Interviewer: The target is a protein-tyrosine-phosphatase from a Planctomycetota bacterium.

Its sequence is: MLIAAVCTGNTCRSPMLERLLHRALNERGLVDFSVVSAGVAASDGDPASAHAITCMSDYGIDLSDHRSRHISHLDLPRVQLFITMSDRHAALLRSLGVDAERIVVAGEEEGIPDPFGGAIDDYKGAAQSLAQVAEDFAAAAEARKHSH

The starting minibinder is: MSVMEEFKEFARERFEKVKDKLKTKEEMRSFLSSILKEFFGFSDDLIDKILGPFLKLWDDEDIKNNPDRILESFLLYLEEFLEYHGIKIKRNQ

Predicted structure:
């Protein structure tokens, strides 16, 4: 199952979720999942933000080799689920022809606030929320696999 | 009304005049470039950065079959792009 984490720049929220979700799935033995990330307005080839790299190191994740990708690099029909950081990301995906059933907005209500341009604590808050999203998804996926 | 909302109305008005003539990515690119230049006065370099990645999301059949969807997707995309890259906007007068 191919999952895509989507934010605006692919330097903060979506690379953090990509790595957190990949780990949460692998820790549960769910090896049939692949996770990628992209940004709706990303430049290609940018590193993750310094604060995102710092936050992920606290989780034991080395994000320093991440390079940003524009969403146009994704084969949208092959992505089975999009996890977006906001309602605006979800609306853009729907306008590109992605079915609403294939889109989930991360977190409570309107998504995960953008930490870009903020202090380290804004990134830590986003990272904590994304870690919970990753854990909840992986737990639900594990439960579904075992319900048969 | 915000400058972005004024642009959206401007873009829709211009689009209605030409949409039946837009059949290819190059024709859509020329149209989108012209409205960005006219309304905002953006440079060719900035327009290329906006439109290059956006137009990779579509093919000529998408444009031919549903040009309205492409315009509305562009308006959502442009707003994200301008906010993310910190581009200040005002109407070119």
């Amino acid at each position: 199952m191919l999952i895509a984490a989507v934010c605006t720049g692919n330097t903060c929220r979506s690379p953090m979720l990509e790595r957190l979700l990949h780990r949460a799935l692998n820790e549960r033995g769910l090896v049939d999942f692949s996770v990628v990330s992209a940004g709706v307005a990303a430049s290609d080839g940018d590193p993750a933000s310094a604060h995102a790299i710092t936050c992920m190191s606290d989780y034991g994740i080395d994000l320093s080799d991440h390079r940003s990708r524009h969403i146009s690099h994704l084969d949208l029909p092959r992505v089975q689920l999009f996890i977006t950081m906001s309602d605006r990301h979800a609306a853009l995906l729907r306008s590109l022809g992605v079915d609403a059933e294939r889109i989930v907005v991360a977190g409570e209500e309107e998504g995960i606030p953008d930490p870009f341009g903020g202090a380290i604590d804004d990134y830590k808050g986003a990272a904590q929320s994304l870690a919970q999203v990753a854990e909840d998804f992986a737990a639900a996926a594990e439960a579904r696999k075992h319900s048969h | 009304m915000s400058v972005m909302e004024e642009f959206k109305e401007f873009a829709r008005e211009r689009f209605e005049k030409v949409k039946d003539k837009l059949k290819t990515k190059e024709e859509m690119r020329s149209f989108l470039s012209s409205i960005l230049k006219e309304f905002f006065g953006f440079s060719d370099d900035l327009i290329d950065k906006i439109l290059g990645p956006f137009l990779k999301l579509w093919d000529d059949e998408d444009i031919k079959n549903n040009p309205d969807r492409i315009l509305e997707s562009f308006l959502l995309y442009l707003e994200e792009f301008l906010e993310y890259h910190g581009i200040k906007i005002k109407r070119n007068q």

Designer: All structures and outcomes here are computed predictions, not measurements.

Interviewer: With the starting design as the reference, the first candidate puts alanine in place of the binder's Ser73, which hydrogen-bonds to the target's Ser95. Is that a gain or a loss for binding?

Designer: A predicted loss. Ala73 only grazes target Leu92 and Ser95. Losing the hydroxyl probably costs more than the binder recovers through new contacts elsewhere, including a salt bridge from its Glu79 to target Arg88.

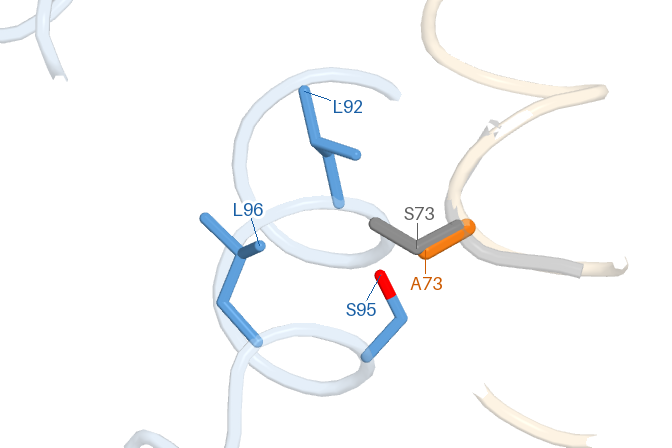
Alanine in place of binder Ser73, near target Leu92, Ser95 and Leu96, with the old side chain gray, the new one orange and target residues blue. Each close-up shows one of several predicted models, with close polar atoms joined by dashes; the text counts only contacts that most of the models share.

Interviewer: Next is asparagine in place of binder Arg69, which rests against target Ser95. Does binding rise?

Designer: No, it is predicted to fall. Asn69 still touches that serine and adds a hydrogen bond to its backbone, so the contacts don't explain the drop. Arginine's combination of reach and charge may matter.

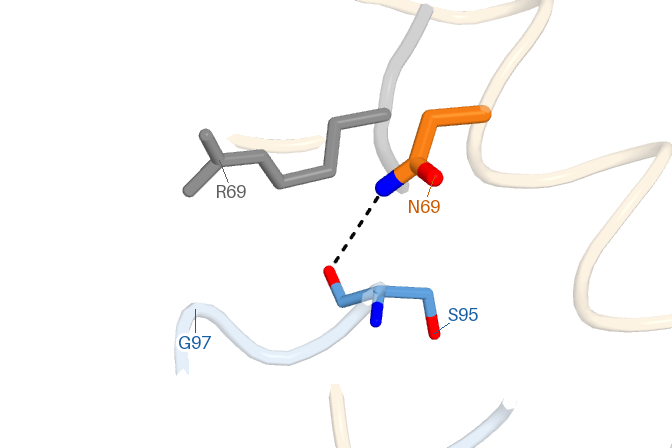
Asparagine in place of binder Arg69, with target Ser95 and Gly97.

Interviewer: Suppose the binder has isoleucine in place of Pro53, which touches target His70, and serine in place of His85, which hydrogen-bonds to the backbone of target Ala41. Would it bind worse or better?

Designer: Far worse, by prediction. Ile53 keeps the His70 contact, but Ser85 has no lasting partner. Serine may be too short to reach the target's backbone, and replacing proline may alter the helix. Neither mutation can be blamed alone.

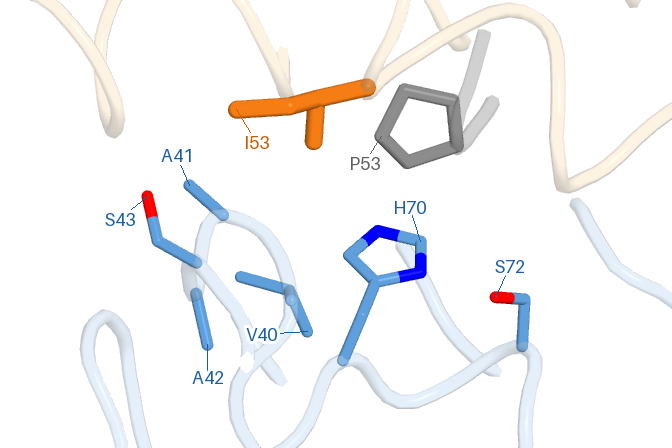
Isoleucine in place of binder Pro53, with target residues including Ala41, His70 and Ser72.

Interviewer: Binder Leu76 lies against target Ala91 and Leu92. Binder Glu80 hydrogen-bonds to the target's Thr8, touches its Val40 and forms a salt bridge with its Arg88. Which way does affinity move with threonine in place of Leu76 and alanine in place of Glu80?

Designer: Predicted affinity moves sharply downward. This candidate cannot be placed reliably on the target, so its contacts are unknown. Shrinking both side chains plausibly removes too much of the binding surface.

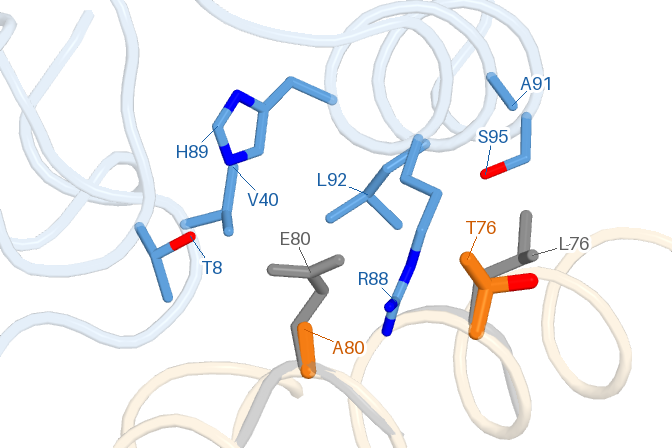
Threonine and alanine in place of binder Leu76 and Glu80, laid onto the reference's pose near target Val40, Arg88 and Leu92.

Interviewer: Take alanine in place of binder Pro53, the residue touching target His70. Is binding preserved, improved or reduced?

Designer: Reduced, in the prediction. Ala53 still meets His70, and binder Glu80 gains packing against target Thr8, so the contacts offer no clear cause. Proline's ring may hold the local backbone in a useful shape.

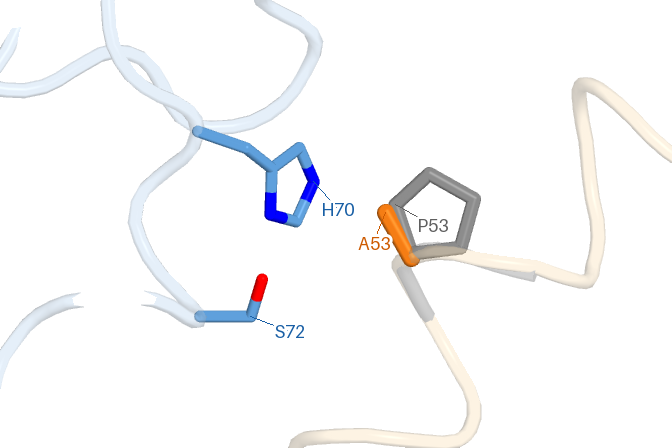
Alanine in place of binder Pro53, beside target His70 and Ser72.

Interviewer: Can I put tyrosine in place of binder Ser73, the hydrogen-bond partner of target Ser95, without losing binding?

Designer: No, binding is expected to drop. The ring spreads over target Leu92, Ser95 and Leu96, but the hydrogen bond goes, as do some binder contacts with target Ile71, Val40 and Ala41. The extra bulk may shift how the binder sits.

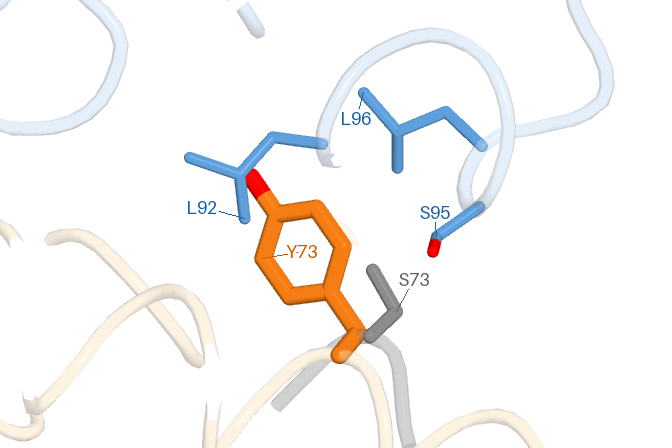
Tyrosine in place of binder Ser73, with target Leu92, Ser95 and Leu96.

Interviewer: Binder Leu57 nestles against target Ile71, Ser72 and Leu96. Would you call valine in place of Leu57 a gain or a loss?

Designer: A large predicted loss. Val57 retains target Ser72 and Leu96 but no longer reaches Ile71. Both side chains are hydrophobic, so this patch seems to need leucine's length. Valine is also less comfortable in a helix.

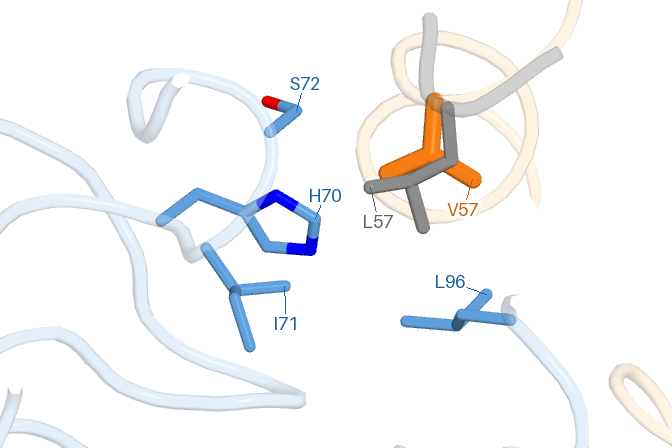
Valine in place of binder Leu57, with target Ile71, Ser72 and Leu96.

Interviewer: Now consider asparagine in place of binder Ser73, which hydrogen-bonds to target Ser95. Does binding go up?

Designer: No, predicted binding falls steeply. Yet Asn73 keeps a hydrogen bond to Ser95 and adds another to the backbone of target Leu92, so the contacts don't account for it. Taken with alanine and tyrosine, this suggests that the position suits a side chain both small and polar.

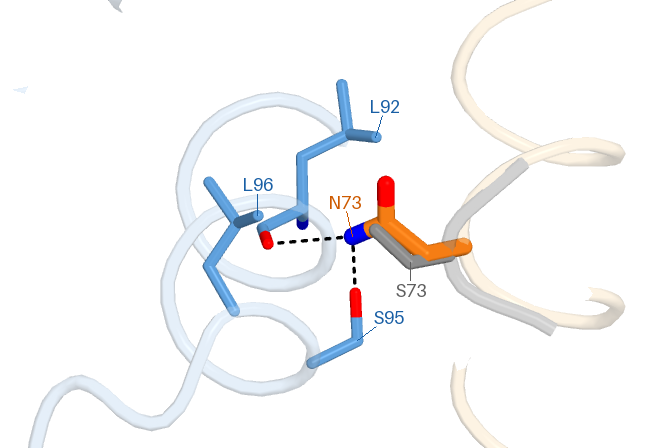
Asparagine in place of binder Ser73, near target Leu92, Ser95 and Leu96.

Interviewer: Binder Tyr84 lies on the target's Thr8 and Gly9. Would methionine in place of Tyr84 make binding worse or better?

Designer: Much worse, as modelled. Met84 touches the same residues, while elsewhere binder Leu57 loses target Ile71 and binder Glu80 loses target Val40. A flat, rigid ring may sit on this loop more steadily than a flexible chain does.

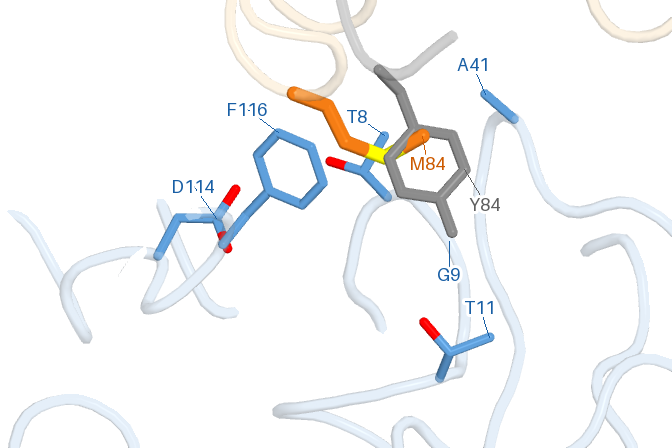
Methionine in place of binder Tyr84, with target residues including Thr8, Gly9 and Ala41.

Interviewer: Where does affinity go with methionine in place of binder Arg69, which leans on target Ser95?

Designer: A long way down, by prediction. Met69 scarcely brushes that serine. Methionine offers length and asparagine offers polarity, but neither matches arginine, which suggests that its charged tip is useful.

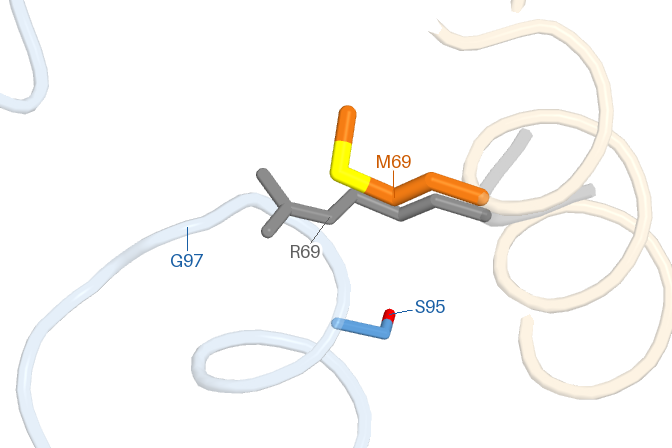
Methionine in place of binder Arg69, near target Ser95 and Gly97.

Interviewer: Binder Glu72 makes no consistent contact with the target. With lysine in place of Glu72, is binding preserved, improved or reduced?

Designer: Improved, the prediction says, and this candidate becomes the reference. Lys72 has no consistent partner either, so direct contacts don't explain the gain. Reversing the charge may help through longer-range electrostatics, with the target or within the binder.

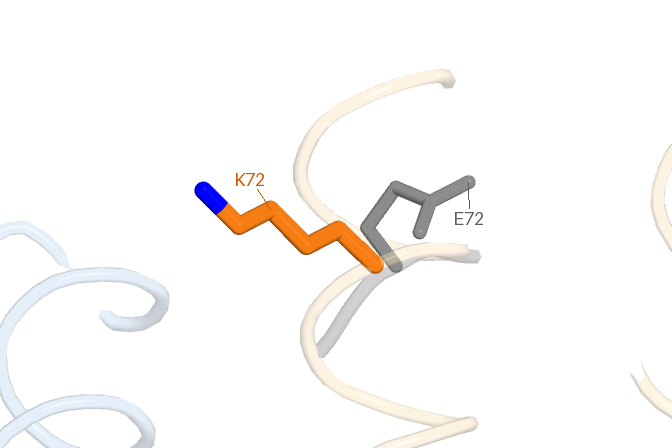
Lysine in place of binder Glu72, with no target residue near enough to draw.

Interviewer: Binder Phe81 touches target Ala41. Can I safely add lysine in place of Phe81 to that reference?

Designer: No, expect binding to drop a great deal. Lys81 still touches Ala41 and even hydrogen-bonds to its backbone. That bond may not repay the loss of the aromatic ring or the cost of partly burying a charge.

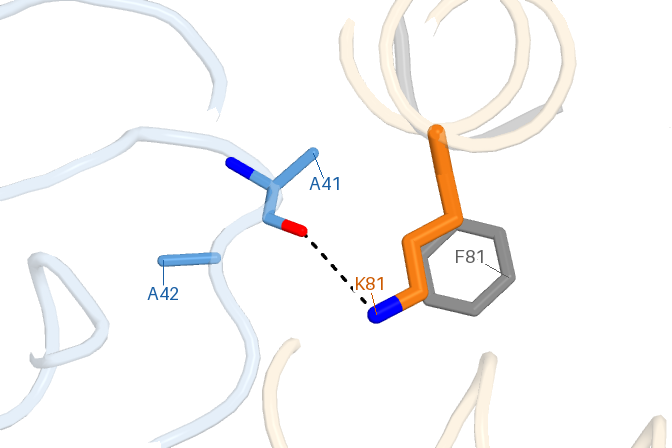
Lysine in place of binder Phe81, beside target Ala41 and Ala42.

Interviewer: The next candidate has isoleucine in place of Trp58, a binder loop residue touching target Leu96, and methionine in place of binder Tyr77, which touches target Val40. Gain or loss?

Designer: A predicted gain, so both mutations join Lys72 in the reference. Ile58 has no stable target contact, while Met77 settles against target Leu92. Binder Leu57 now reaches the target's Leu76, and target Ser95 gains packing from binder Lys72 and a backbone hydrogen bond from binder Arg69.

In exchange, the binder loses the hydrogen bond from its Ser73 to target Ser95, and its Leu76 and Phe81 lose target Ala91 and Ala41, respectively. Slimmer side chains may let it fit the target's leucines better, but the credit belongs to the pair.

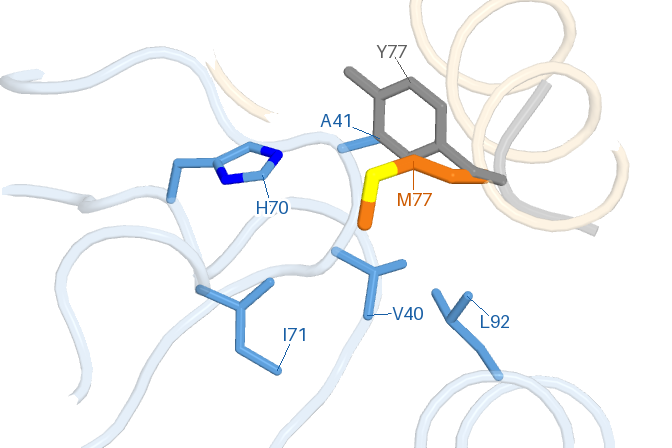
Methionine in place of binder Tyr77, with target residues including Val40, Ile71 and Leu92.

Interviewer: In this reference, binder Pro53 still touches target His70. Does binding rise with alanine in place of Pro53 here?

Designer: No, computed binding falls again. Ala53 keeps that contact, and binder Ser73 gains hydrogen bonds to the side chain and backbone of target Ser95. With no lost contact to blame, proline's rigidity remains a plausible explanation.

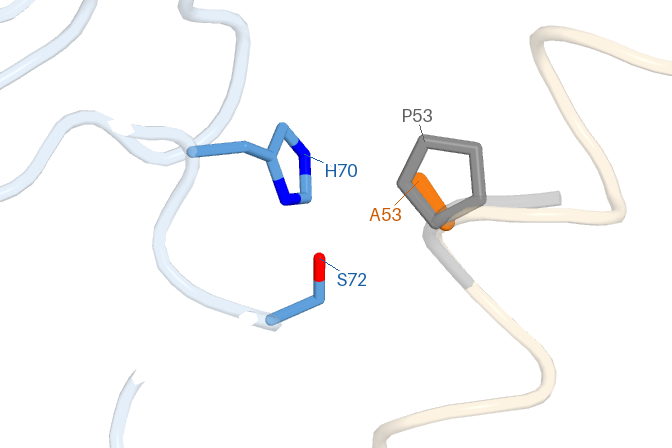
Alanine in place of binder Pro53, with target His70 and Ser72.

Interviewer: Binder Glu80 has its hydrogen bond to target Thr8, its contact with target Val40 and its salt bridge with target Arg88. Which direction does affinity take with phenylalanine in place of Glu80?

Designer: Upward, in the prediction, making this the new reference. Both polar bonds disappear, but the ring lies against target Val40, Arg88, His89 and Leu92. Covering this partly hydrophobic surface appears to be worth more than polar bonds that must compete with water. Even arginine offers a good surface for an aromatic ring.

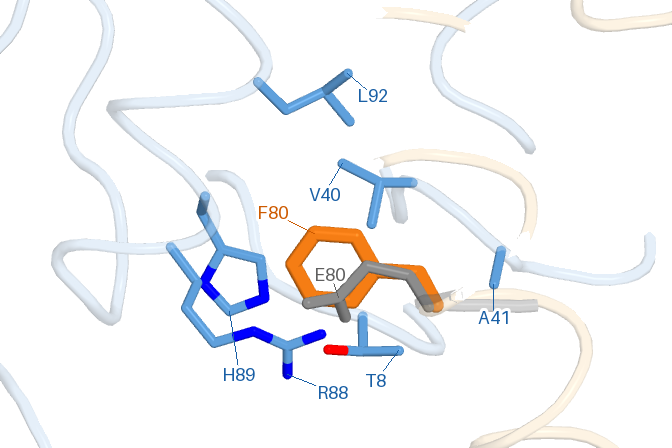
Phenylalanine in place of binder Glu80, among target Thr8, Val40, Arg88, His89 and Leu92.

Interviewer: Given those contacts with target Val40, Arg88, His89 and Leu92, does valine in place of binder Phe80 preserve, improve or reduce binding?

Designer: It greatly reduces predicted binding. Val80 reaches only target Arg88. Being hydrophobic is apparently not enough if the side chain is too small to span the site.

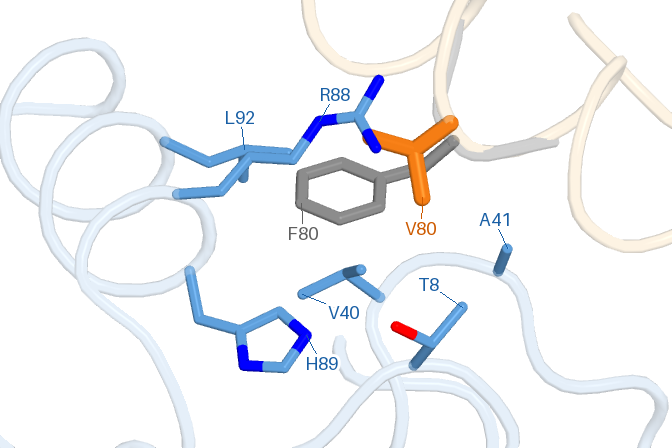
Valine in place of binder Phe80, with target Val40, Arg88, His89 and Leu92.

Interviewer: Binder Leu76 touches target Leu92, and binder Phe80 covers target Val40, Arg88, His89 and Leu92. Can I use isoleucine in place of Leu76 and leucine in place of Phe80 without sacrificing binding?

Designer: No, binding is predicted to drop. Ile76 touches target Ala91 and Leu92, while Leu80 keeps target Val40 and Arg88 but misses His89 and Leu92. Hydrogen bonding to target Ser95 also passes from binder Arg69 to binder Ser73. Losing the ring would fit the valine result, though neither mutation is isolated here.

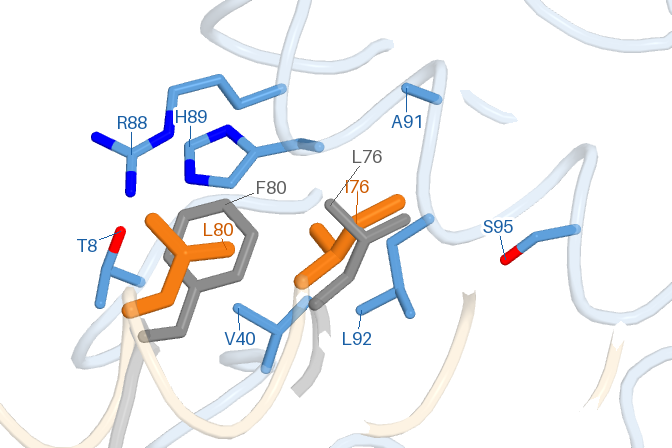
Isoleucine and leucine in place of binder Leu76 and Phe80, near target Val40, Arg88, His89, Ala91 and Leu92.

Interviewer: Which design is best overall?

Designer: The one with lysine in place of Glu72, isoleucine in place of Trp58, methionine in place of Tyr77 and phenylalanine in place of Glu80. It is predicted to bind far better than the start, with a confidently modelled interface.

Its sequence is: MSVMEEFKEFARERFEKVKDKLKTKEEMRSFLSSILKEFFGFSDDLIDKILGPFLKLIDDEDIKNNPDRILKSFLLMLEFFLEYHGIKIKRNQ

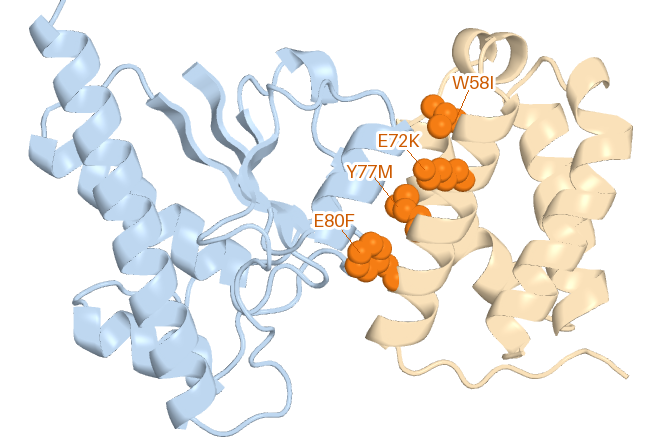
The whole final complex, with the target pale blue, the binder pale orange and side chains that differ from the start as orange spheres.

Interviewer: So what does this target want from a binder?

Designer: The predictions favor nonpolar side chains with enough reach. Binder position 80 does best with an aromatic ring across target Val40, Arg88, His89 and Leu92, and position 57 with leucine against target Ile71 and Leu96. Binder Leu76 and Met77 also cover target Leu92, though methionine's benefit is seen only together with Ile58. Near the target's loops, the predictions favor keeping the binder's aromatic Phe81 and Tyr84.

They also favor the binder's rigid Pro53 at target His70, and its positive Arg69 and Lys72 and small Ser73 around target Ser95. Binder Glu83 pairs with target Arg88, and binder His85 with the backbone of target Ala41, although neither is tested alone.

The changes to avoid, on these predictions, are shortening binder Leu57 or Phe80, enlarging Ser73 or removing its hydroxyl, neutralizing Arg69, and trading the rings at 81 and 84 for flexible chains. An extra hydrogen bond is a poor guide here, since several candidates gain one and still lose predicted binding.